Mutating a nanobody against peptide deformylase

The starting design is a 124-residue nanobody (VHH) with no reliably predicted position on its target, peptide deformylase from Pseudomonadota. Every structure and binding outcome here is computed rather than measured.

Target sequence: MALRPIARMGAEVLKDRAAEIGDFTDPALGTLIDDMVETMFAANGVGLAAPQIFAPYRVVVFFVPAARNNGVEVPLTVMINPEINPTGPDKHSDWEACLSVPGLTGMVPRWTHIRYSWQDIRGHRHEREATDFHARVVQHECDHLDGKLYPMQMTDLTTLSYVETLKAEAMARGEELDIDEEGEPVAAHSLGSGDGSTAVDITRGDVEADRQS

Starting design: QVQLVESGGGLVQAGGSLRLSCAASGRTFRINAMGWFRQAPGKEREFVAAIMWLSGNTYYADSVKGRFTISRDNAKNTVYLQMNSLKPEDTAVYYCAAMRASRRYDSALQYTYWGQGTQVTVSS

This is the structural model for those sequences.
């Protein structure tokens, strides 16, 4: 079990379709999953796809904290060979960030309602429905398996920004924080990084909630 | 908060067997691994065994390999330590532990939650 280096935008492994897992008895699969979880937690992420650690396989790990999901936690989950289907017509844009695109954030349209399925470590298939931030995390992470990073999914590239610059610009304007008065972050912002890789969480003039992959 | 409760300790003769249990309750959603440590009087707490939550991979201290088996029941959030061919040097207080990050499963410093311990005494 080891901490793995994280591939950055431009790396070839992030541009390819990842290979499906066909041999669930290979002990290397368990080792890969353990390394992914260690790497994700060390980077303060909520999700990680195997290509992000130079492993070209259709494996994702993630969890969703209750604070970002209306008080309902989604447990730490490994998804092998996942599939996603939208279950409604609506898309919503919100901030995303990614461990493979450090220091940046952007507004990304995602389906607000999905059904997703995956195989567990034993190859048994499971299914969940997800909405909003939970759905956003799953879509973000699974895009990595198809060689897609969040900037490729953006429709308004003028929102692609350095987080530190967004913070500085808001402060220079003297703008009011858009924090709900109940003390909860109002917006889902970015996926893929915690305190060290995205400053959207700390740009409180804007109340952008942030997320990681 | 995660609470860990051990059971199954006791007195056994050398060559005998015991099975320890550790039930986890509370906010377990971020637990990535569970393990067993032991501490004999006057010694530091030492690693015995660990099991990874998602992969199911198991790890053992060299001193117990082939004699002890760690397992889990996902439905019960319970981890077991089957201890066979027990020796007097296995005498210790056994602690169940859980960690949120999968780093150095053999370091007690990496474990966030601890049980109160259960005594295992192996008589010669």
């Amino acid at each position: 079990m080891a901490l793995r280096p994280i591939a950055r935008m431009g790396a070839e492994v992030l541009k390819d379709r990842a290979a499906e897992i066909g041999d669930f008895t290979d002990p290397a699969l368990g080792t890969l999953i353990d390394d992914m979880v260690e790497t994700m937690f060390a980077a303060n992420g909520v999700g990680l796809a195997a290509p992000q650690i130079f492993a070209p396989y259709r494996v994702v790990v993630f969890f969703v904290p209750a604070a970002r999901n209306n008080g309902v936690e989604v447990p730490l989950t490994v998804m092998i060979n996942p599939e996603i289907n939208p279950t409604g017509p609506d898309k919503h844009s919100d901030w995303e960030a990614c461990l493979s695109v450090p220091g940046l954030t952007g507004m990304v349209p995602r389906w607000t309602h999905i059904r997703y399925s995956w195989q567990d470590i034993r190859g048994h298939r499971h299914e969940r429905e997800a909405t909003d931030f939970h759905a956003r995390v799953v879509q973000h992470e699974c895009d990595h398996l198809d060689g897609k990073l969040y900037p490729m999914q953006m429709t308004d590239l003028t929102t692609l920004s350095y987080v530190e610059t967004l913070k500085a610009e808001a402060m220079a304007r003297g703008e009011e924080l858009d924090i709900d008065e109940e003390g909860e972050p109002v917006a889902a912002h970015s996926l893929g990084s915690g305190d060290g890789s995205t400053a959207v969480d700390i740009t409180r003039g804007d109340v952008e909630a942030d997320r990681q992959s | 908060q995660v609470q860990l409760v051990e059971s199954g300790g006791g007195l056994v003769q050398a060559g005998g067997s015991l099975r320890l249990s550790c039930a986890a309750s509370g906010r377990t959603f971020r637990i990535n691994a569970m393990g067993w440590f032991r501490q004999a009087p006057g010694k530091e707490r030492e690693f015995v065994a660990a099991i990874m939550w998602l992969s199911g991979n198991t790890y053992y201290a060299d001193s117990v390999k082939g004699r002890f088996t760690i397992s889990r029941d996902n439905a019960k959030n319970t981890v077991y330590l089957q201890m066979n061919s027990l020796k007097p040097e296995d005498t210790a207080v056994y602690y169940c532990a859980a960690m949120r990050a999968s780093r150095r499963y053999d370091s007690a410093l990496q474990y966030t939650y601890w049980g109160q311990g259960t005594q295992v005494t192996v008589s010669s």

Numbering runs sequentially along each chain and follows no antibody scheme. Each trial mutates the working design, meaning the best binder so far.

Trial 1 makes N57L in CDR2 and A101G in CDR3. Without a settled pose, neither Asn57 nor Ala101 has contacts to assign. The pair is flagged as probably indistinguishable from the working design in predicted binding. The variant cannot be placed reliably either, so there is no interface to interpret, and the starting design stays.

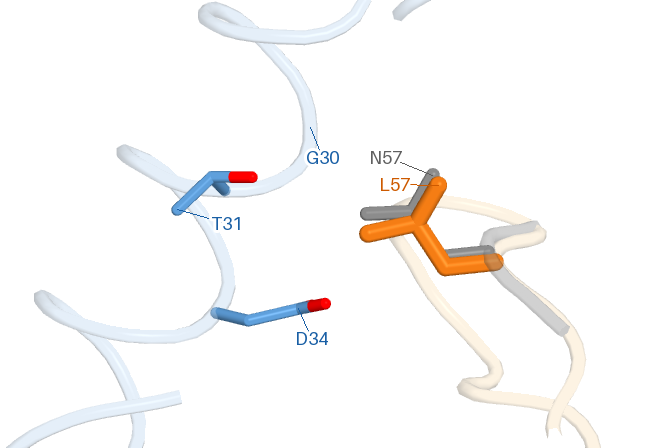
N57L near target Gly30, Thr31 and Asp34, with the old side chain gray, the new one orange and target residues blue. The close-ups each come from a single predicted structure, whose polar contacts are dashed; a bond that most other predictions lack is treated as absent in the text.

Trial 2 pairs F29Y in CDR1 with A101G, again with no established contacts for the old residues. Grafting them onto the working design improves its predicted grip, and both are kept. A pose emerges in which Tyr29 rests against target Phe63, Pro65 and Glu73, while Gly101 grazes target Glu38. An aromatic ring with a polar tip plausibly suits this partly hydrophobic, partly acidic patch. A101G brought no gain alongside N57L, which points toward the tyrosine without isolating it.

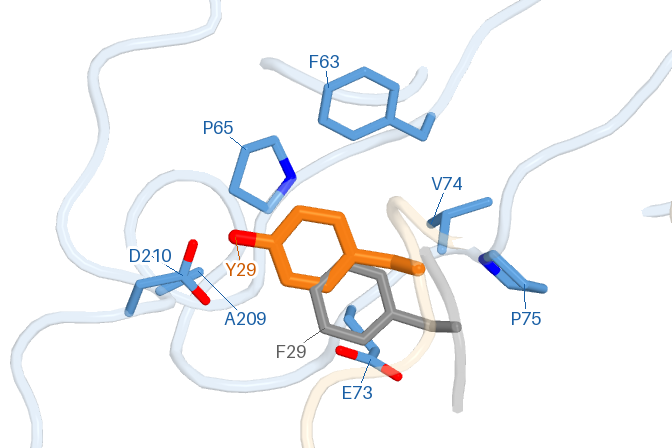
F29Y among target residues including Phe63, Pro65, Glu73 and Pro75.

Trial 3 makes M52K in CDR2, where Met52 lies against target Asp34. The short version: likely worse binding in the prediction, so methionine stays. Lys52 meets target Met1 and Asp34 but forms no salt bridge, and binder Thr28 gains a hydrogen bond to target Glu73. The lysine may pay for partly burying its charge without pairing it.

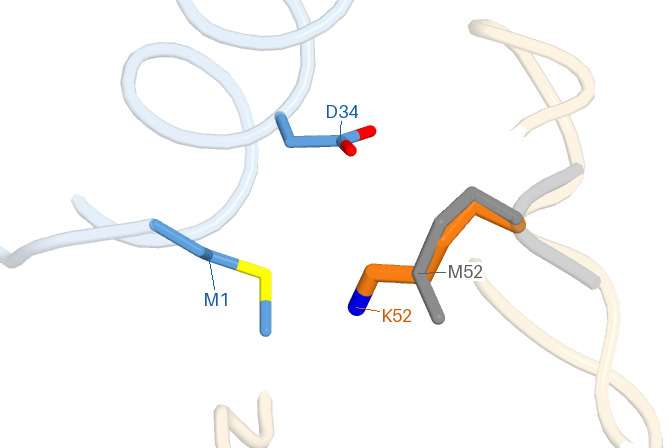
M52K beside target Met1 and Asp34.

Trial 4 combines R30K in CDR1 with Y105P in CDR3. Arg30 leans on target Phe41 and forms a salt bridge with target Asp210, while Tyr105 contacts target Met1. This pair is flagged as probably tighter in the model and is carried forward. Lys30 only brushes Phe41, Pro105 keeps the Met1 contact, and binder Ser102 gains a hydrogen bond to the backbone of target Asp34. The Asp210 bridge appears dispensable. Proline may reshape CDR3 helpfully, though the two effects cannot be separated.

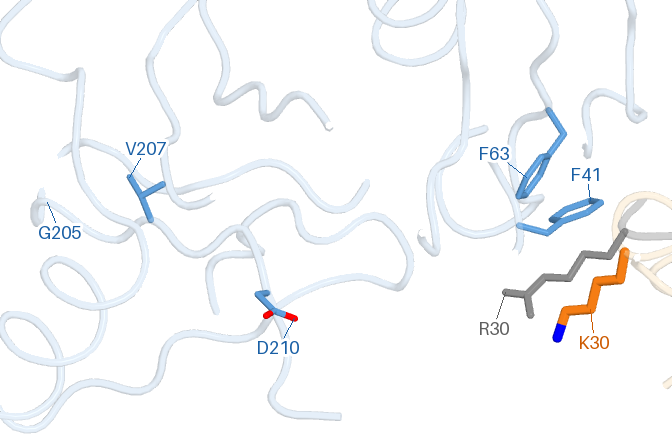
R30K near target Phe41, Phe63 and Asp210.

Trial 5 makes R27H in CDR1 and G101H. Arg27 has marginal contact with target Glu73, as does Gly101 with target Glu38. Adding the two histidines greatly loosens the predicted grip, and both are dropped. The binder no longer has a dependable pose. Losing positive charge near a glutamate could be responsible, as could crowding where glycine left room.

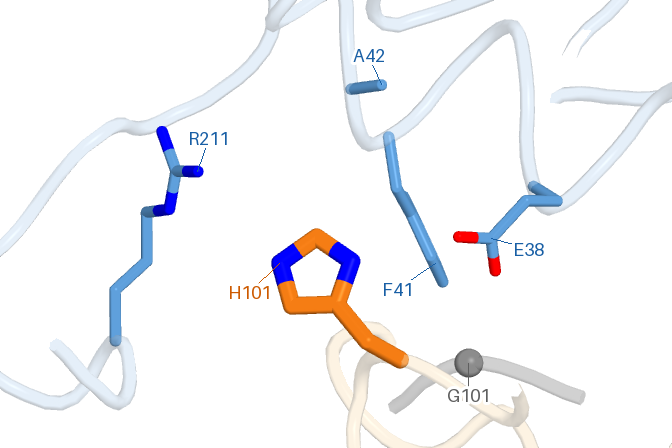
G101H near target Glu38, Phe41 and Ala42.

Trial 6 makes R100V and Q110E, both in CDR3. Arg100 sits against target Phe41, and Gln110 has no lasting target contact. In short, predicted binding is likely better, and both mutations join the working design. Val100 still meets Phe41, and Glu110 finds no steady partner. Binder Tyr59 and Ser102 let go of target Met1, and Ser102 loses its hydrogen bond to the target Asp34 backbone. A compact hydrophobic residue may suit the phenyl ring, but the contacts do not clearly explain the gain.

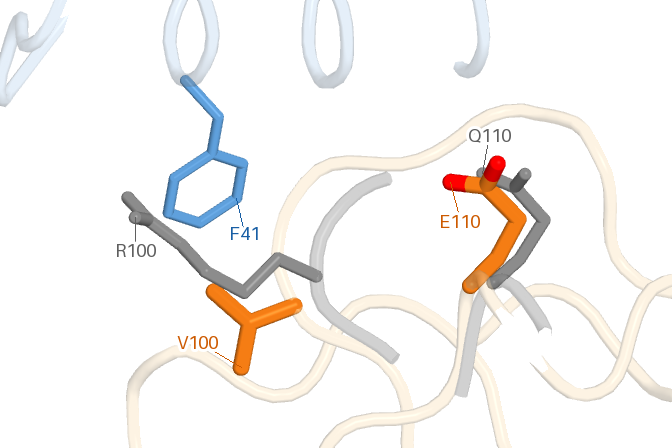
R100V and Q110E, shown with target Phe41.

Trial 7 tests Y29W with L54N in CDR2. Tyr29 contacts target Phe63, Pro65 and Glu73 and shares a backbone-to-backbone hydrogen bond with target Leu76. Leu54 nestles among target Ile33, Leu76, Thr77 and Val78. The prediction flags this pair as probably far looser, and it is discarded. No trustworthy pose remains. Tryptophan may be too bulky for its site, and asparagine is a poor chemical match for a mostly hydrophobic patch, so either could be at fault.

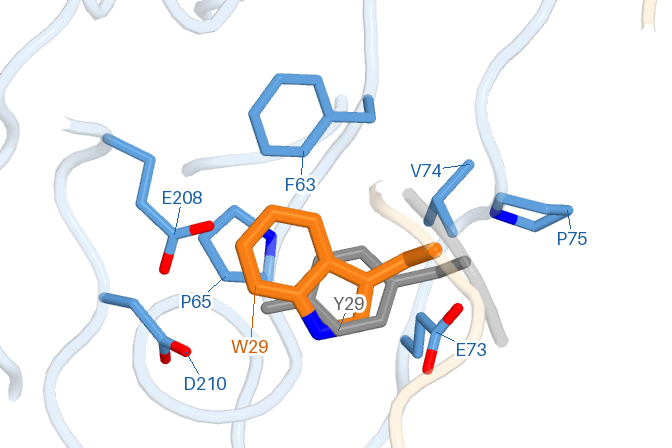
Y29W near target Phe63, Pro65, Glu73 and Pro75.

Trial 8 makes L54I and, in CDR3, R103K. Leu54 occupies that same hydrophobic patch, and Arg103 lies along target Glu38. Grafting these in sharply weakens the modelled grip, so neither is kept. The binder's placement again becomes uncertain. Both swaps preserve chemical class, which suggests that shape matters, whether leucine's branching or arginine's broad guanidinium group.

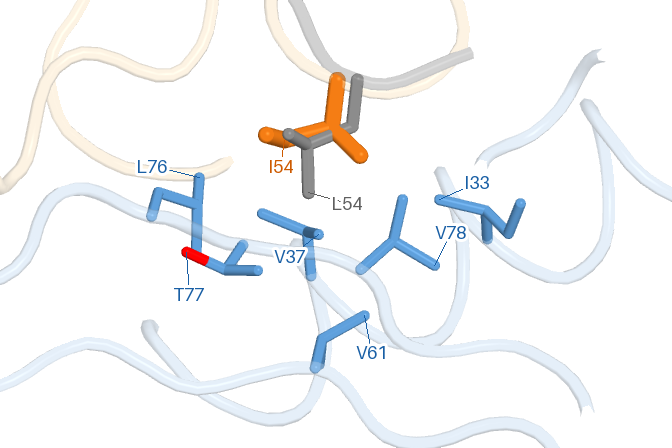
L54I among target Ile33, Val37, Val61, Leu76, Thr77 and Val78.

Trial 9 makes G56L alone, at a CDR2 glycine with no consistent target contact. The short version for G56L: likely better predicted binding, and it is carried forward. Leu56 now reaches target Ile121. The gain belongs to this one mutation, probably because it buries hydrophobic surface that glycine could not cover.

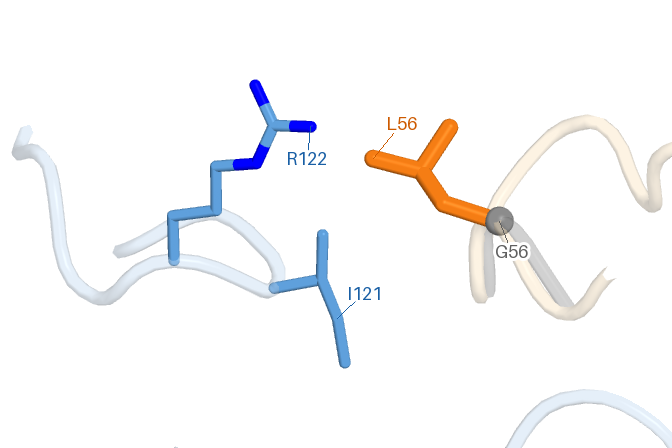
G56L beside target Ile121 and Arg122.

Trial 10 introduces M52R and N57R. Met52 touches target Met1 and Asp34, and Asn57 hydrogen-bonds to that aspartate. The pair is flagged as probably much looser in the model and is set aside. Both arginines form salt bridges with Asp34, Arg52 retains the Met1 contact and Arg57 meets target Gly30, but binder Arg27 loses its bridge to target Glu73. Two long cations around one carboxylate may crowd each other and shift the binder. As with M52K, a nearby acid does not guarantee that positive charge helps.

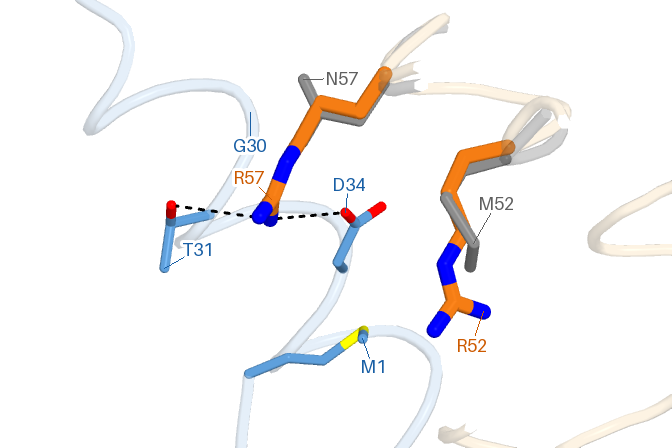
N57R and M52R near target Met1, Gly30, Thr31 and Asp34.

Trial 11 couples L54I with P105H. Leu54 contacts target Ile33 and Leu76 through Val78, and Pro105 rests on target Met1. Adding these to the working design greatly loosens its computed grip, and both are rejected. Ile54 keeps leucine's partners and adds target Val37, while His105 holds no steady contact. Binder Arg27 loses its bridge to target Glu73, and binder Tyr29 slips off target Pro75. Isoleucine's branch near the backbone may tilt the binder at CDR1's expense. Both variants carrying it fare badly, though neither isolates it.

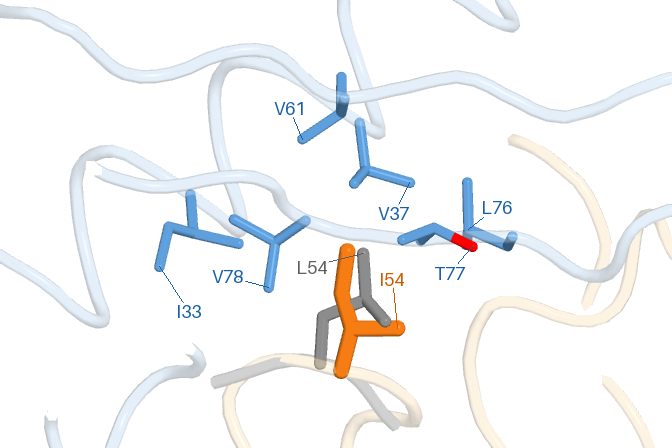
L54I with target Ile33, Val37, Val61 and Leu76 through Val78.

Trial 12 makes Y29R and S55L. Tyr29 here touches target Phe63, Val64, Pro65, Glu73 and Pro75, with its backbone bonded to target Leu76. Ser55, in CDR2, fits against target Gly30 and Ile33 and hydrogen-bonds to target Asp34. In brief, predicted binding is likely far worse, and the working design stands. The variant has no reliable pose. Removing the aromatic ring, replacing a snug hydroxyl with a larger hydrophobic group, or both, could account for that.

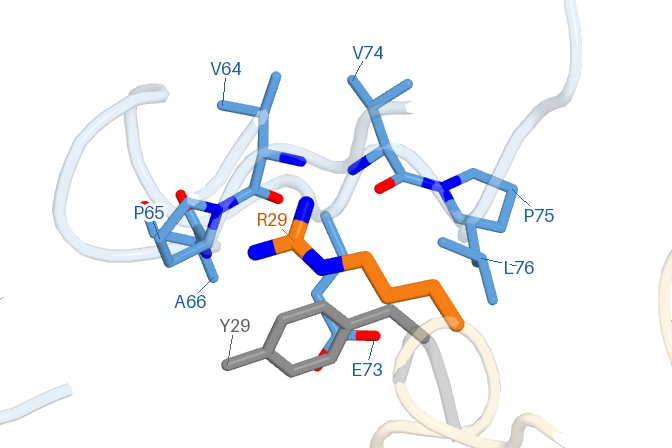
Y29R, with the variant laid onto the earlier design's pose, near target Val64, Pro65, Glu73 and Leu76.

Trial 13 makes G26D in CDR1 and P105G. Gly26 skims target Glu73, and Pro105 contacts target Met1. The prediction flags them as probably far looser, and the pair is not adopted. Asp26 still only skims Glu73, Gly105 has no stable partner, and binder Arg27 loses its Glu73 salt bridge. A new carboxylate next to that bridge may repel the glutamate or divert the arginine, although a contribution from Gly105 is possible.

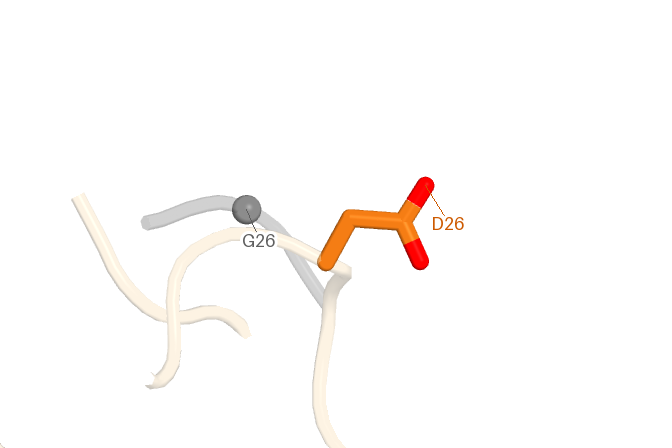
G26D, with the old binder laid onto the new pose and no target residue close enough to draw.

Trial 14 combines S102G with P105G in CDR3. Ser102 lightly touches target Met1 and Glu38, and Pro105 lies against Met1. Grafting in both glycines improves the predicted grip, and both are kept. Gly102 grazes Glu38, Gly105 has no steady contact, and binder Met52 releases Met1. Binder Arg104, however, now lies against target Asp34, forms a salt bridge with Asp35 and makes a backbone hydrogen bond with Glu38. A more flexible loop may let it reach this acidic helix. Since P105G is tolerated here, G26D becomes the stronger suspect in trial 13.

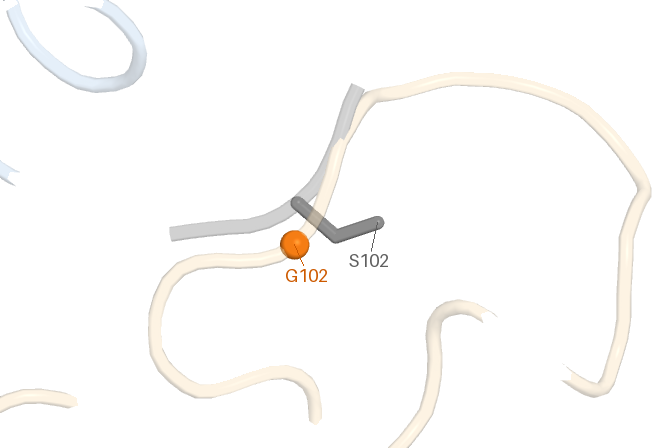
S102G, with no target residue near enough to be drawn.

Trial 15 makes Y29F and G101S. Tyr29 contacts target Phe63, Pro65, Glu73 and Pro75 and bonds to the Leu76 backbone, while Gly101 just reaches target Phe41. The short version: likely much worse binding in the model, so both are dropped. Phe29 keeps those contacts except Pro75, and Ser101 settles against Phe41. Binder Arg104 loses its contact with target Asp34, along with its hydrogen bond and salt bridge to target Glu38. Serine may disfavor the loop shape that positions Arg104, but the missing tyrosine hydroxyl could also matter.

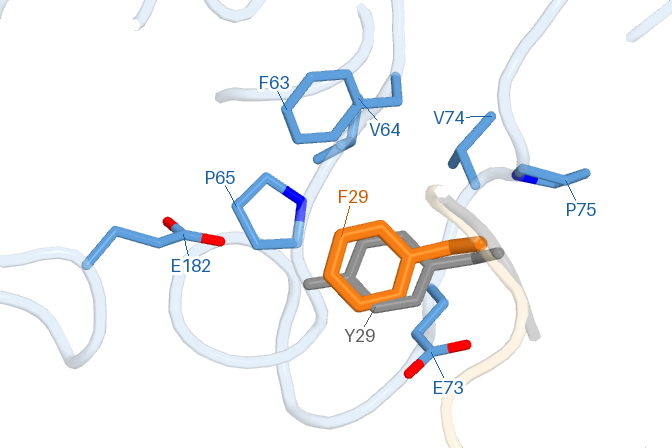
Y29F near target Phe63, Pro65, Glu73 and Pro75.

The best design overall comes from trial 14. It has a confidently modelled interface and is predicted to bind far better than the start, from which it differs by F29Y, R30K, G56L, R100V, A101G, S102G, Y105G and Q110E.

Final design: QVQLVESGGGLVQAGGSLRLSCAASGRTYKINAMGWFRQAPGKEREFVAAIMWLSLNTYYADSVKGRFTISRDNAKNTVYLQMNSLKPEDTAVYYCAAMVGGRRGDSALEYTYWGQGTQVTVSS

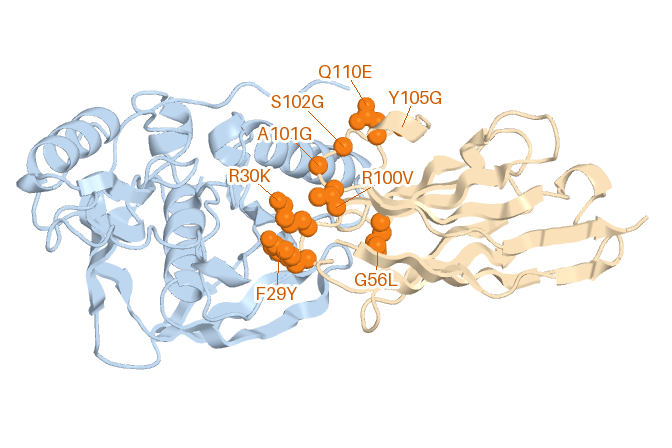
The final complex, with the target pale blue, the binder pale orange and side chains that differ from the start as orange spheres.

The predictions favor a binder that engages this target with all three loops. In CDR1 they favor Tyr29 against target Phe63, Pro65, Glu73 and Pro75, with its backbone bonded to Leu76. Binder Arg27 pairs with target Glu73 and Glu208, while binder Lys30 and Asn32 cover target Phe41.

In CDR2 they favor leucine at 54 for the patch around target Ile33, Leu76 and Val78, and leucine at 56 for target Ile121, the only gain traced to a single mutation. Target Asp34 is best served here by neutral neighbors, with binder Met52 alongside it and Ser55 and Asn57 supplying hydrogen bonds. In CDR3 they favor Arg103 and Arg104 facing the helix that carries target Asp35 and Glu38, with glycines at binder positions 101, 102 and 105 that probably let the loop fit.

The predictions argue against positive charge at binder position 52. Less certainly, because these mutations come in pairs, they also disfavor an acid at 26, histidine or serine at 101, and replacing Tyr29 or Leu54, even with close relatives. A new contact is not expected to help if it costs the salt bridges made by binder Arg27 or Arg104.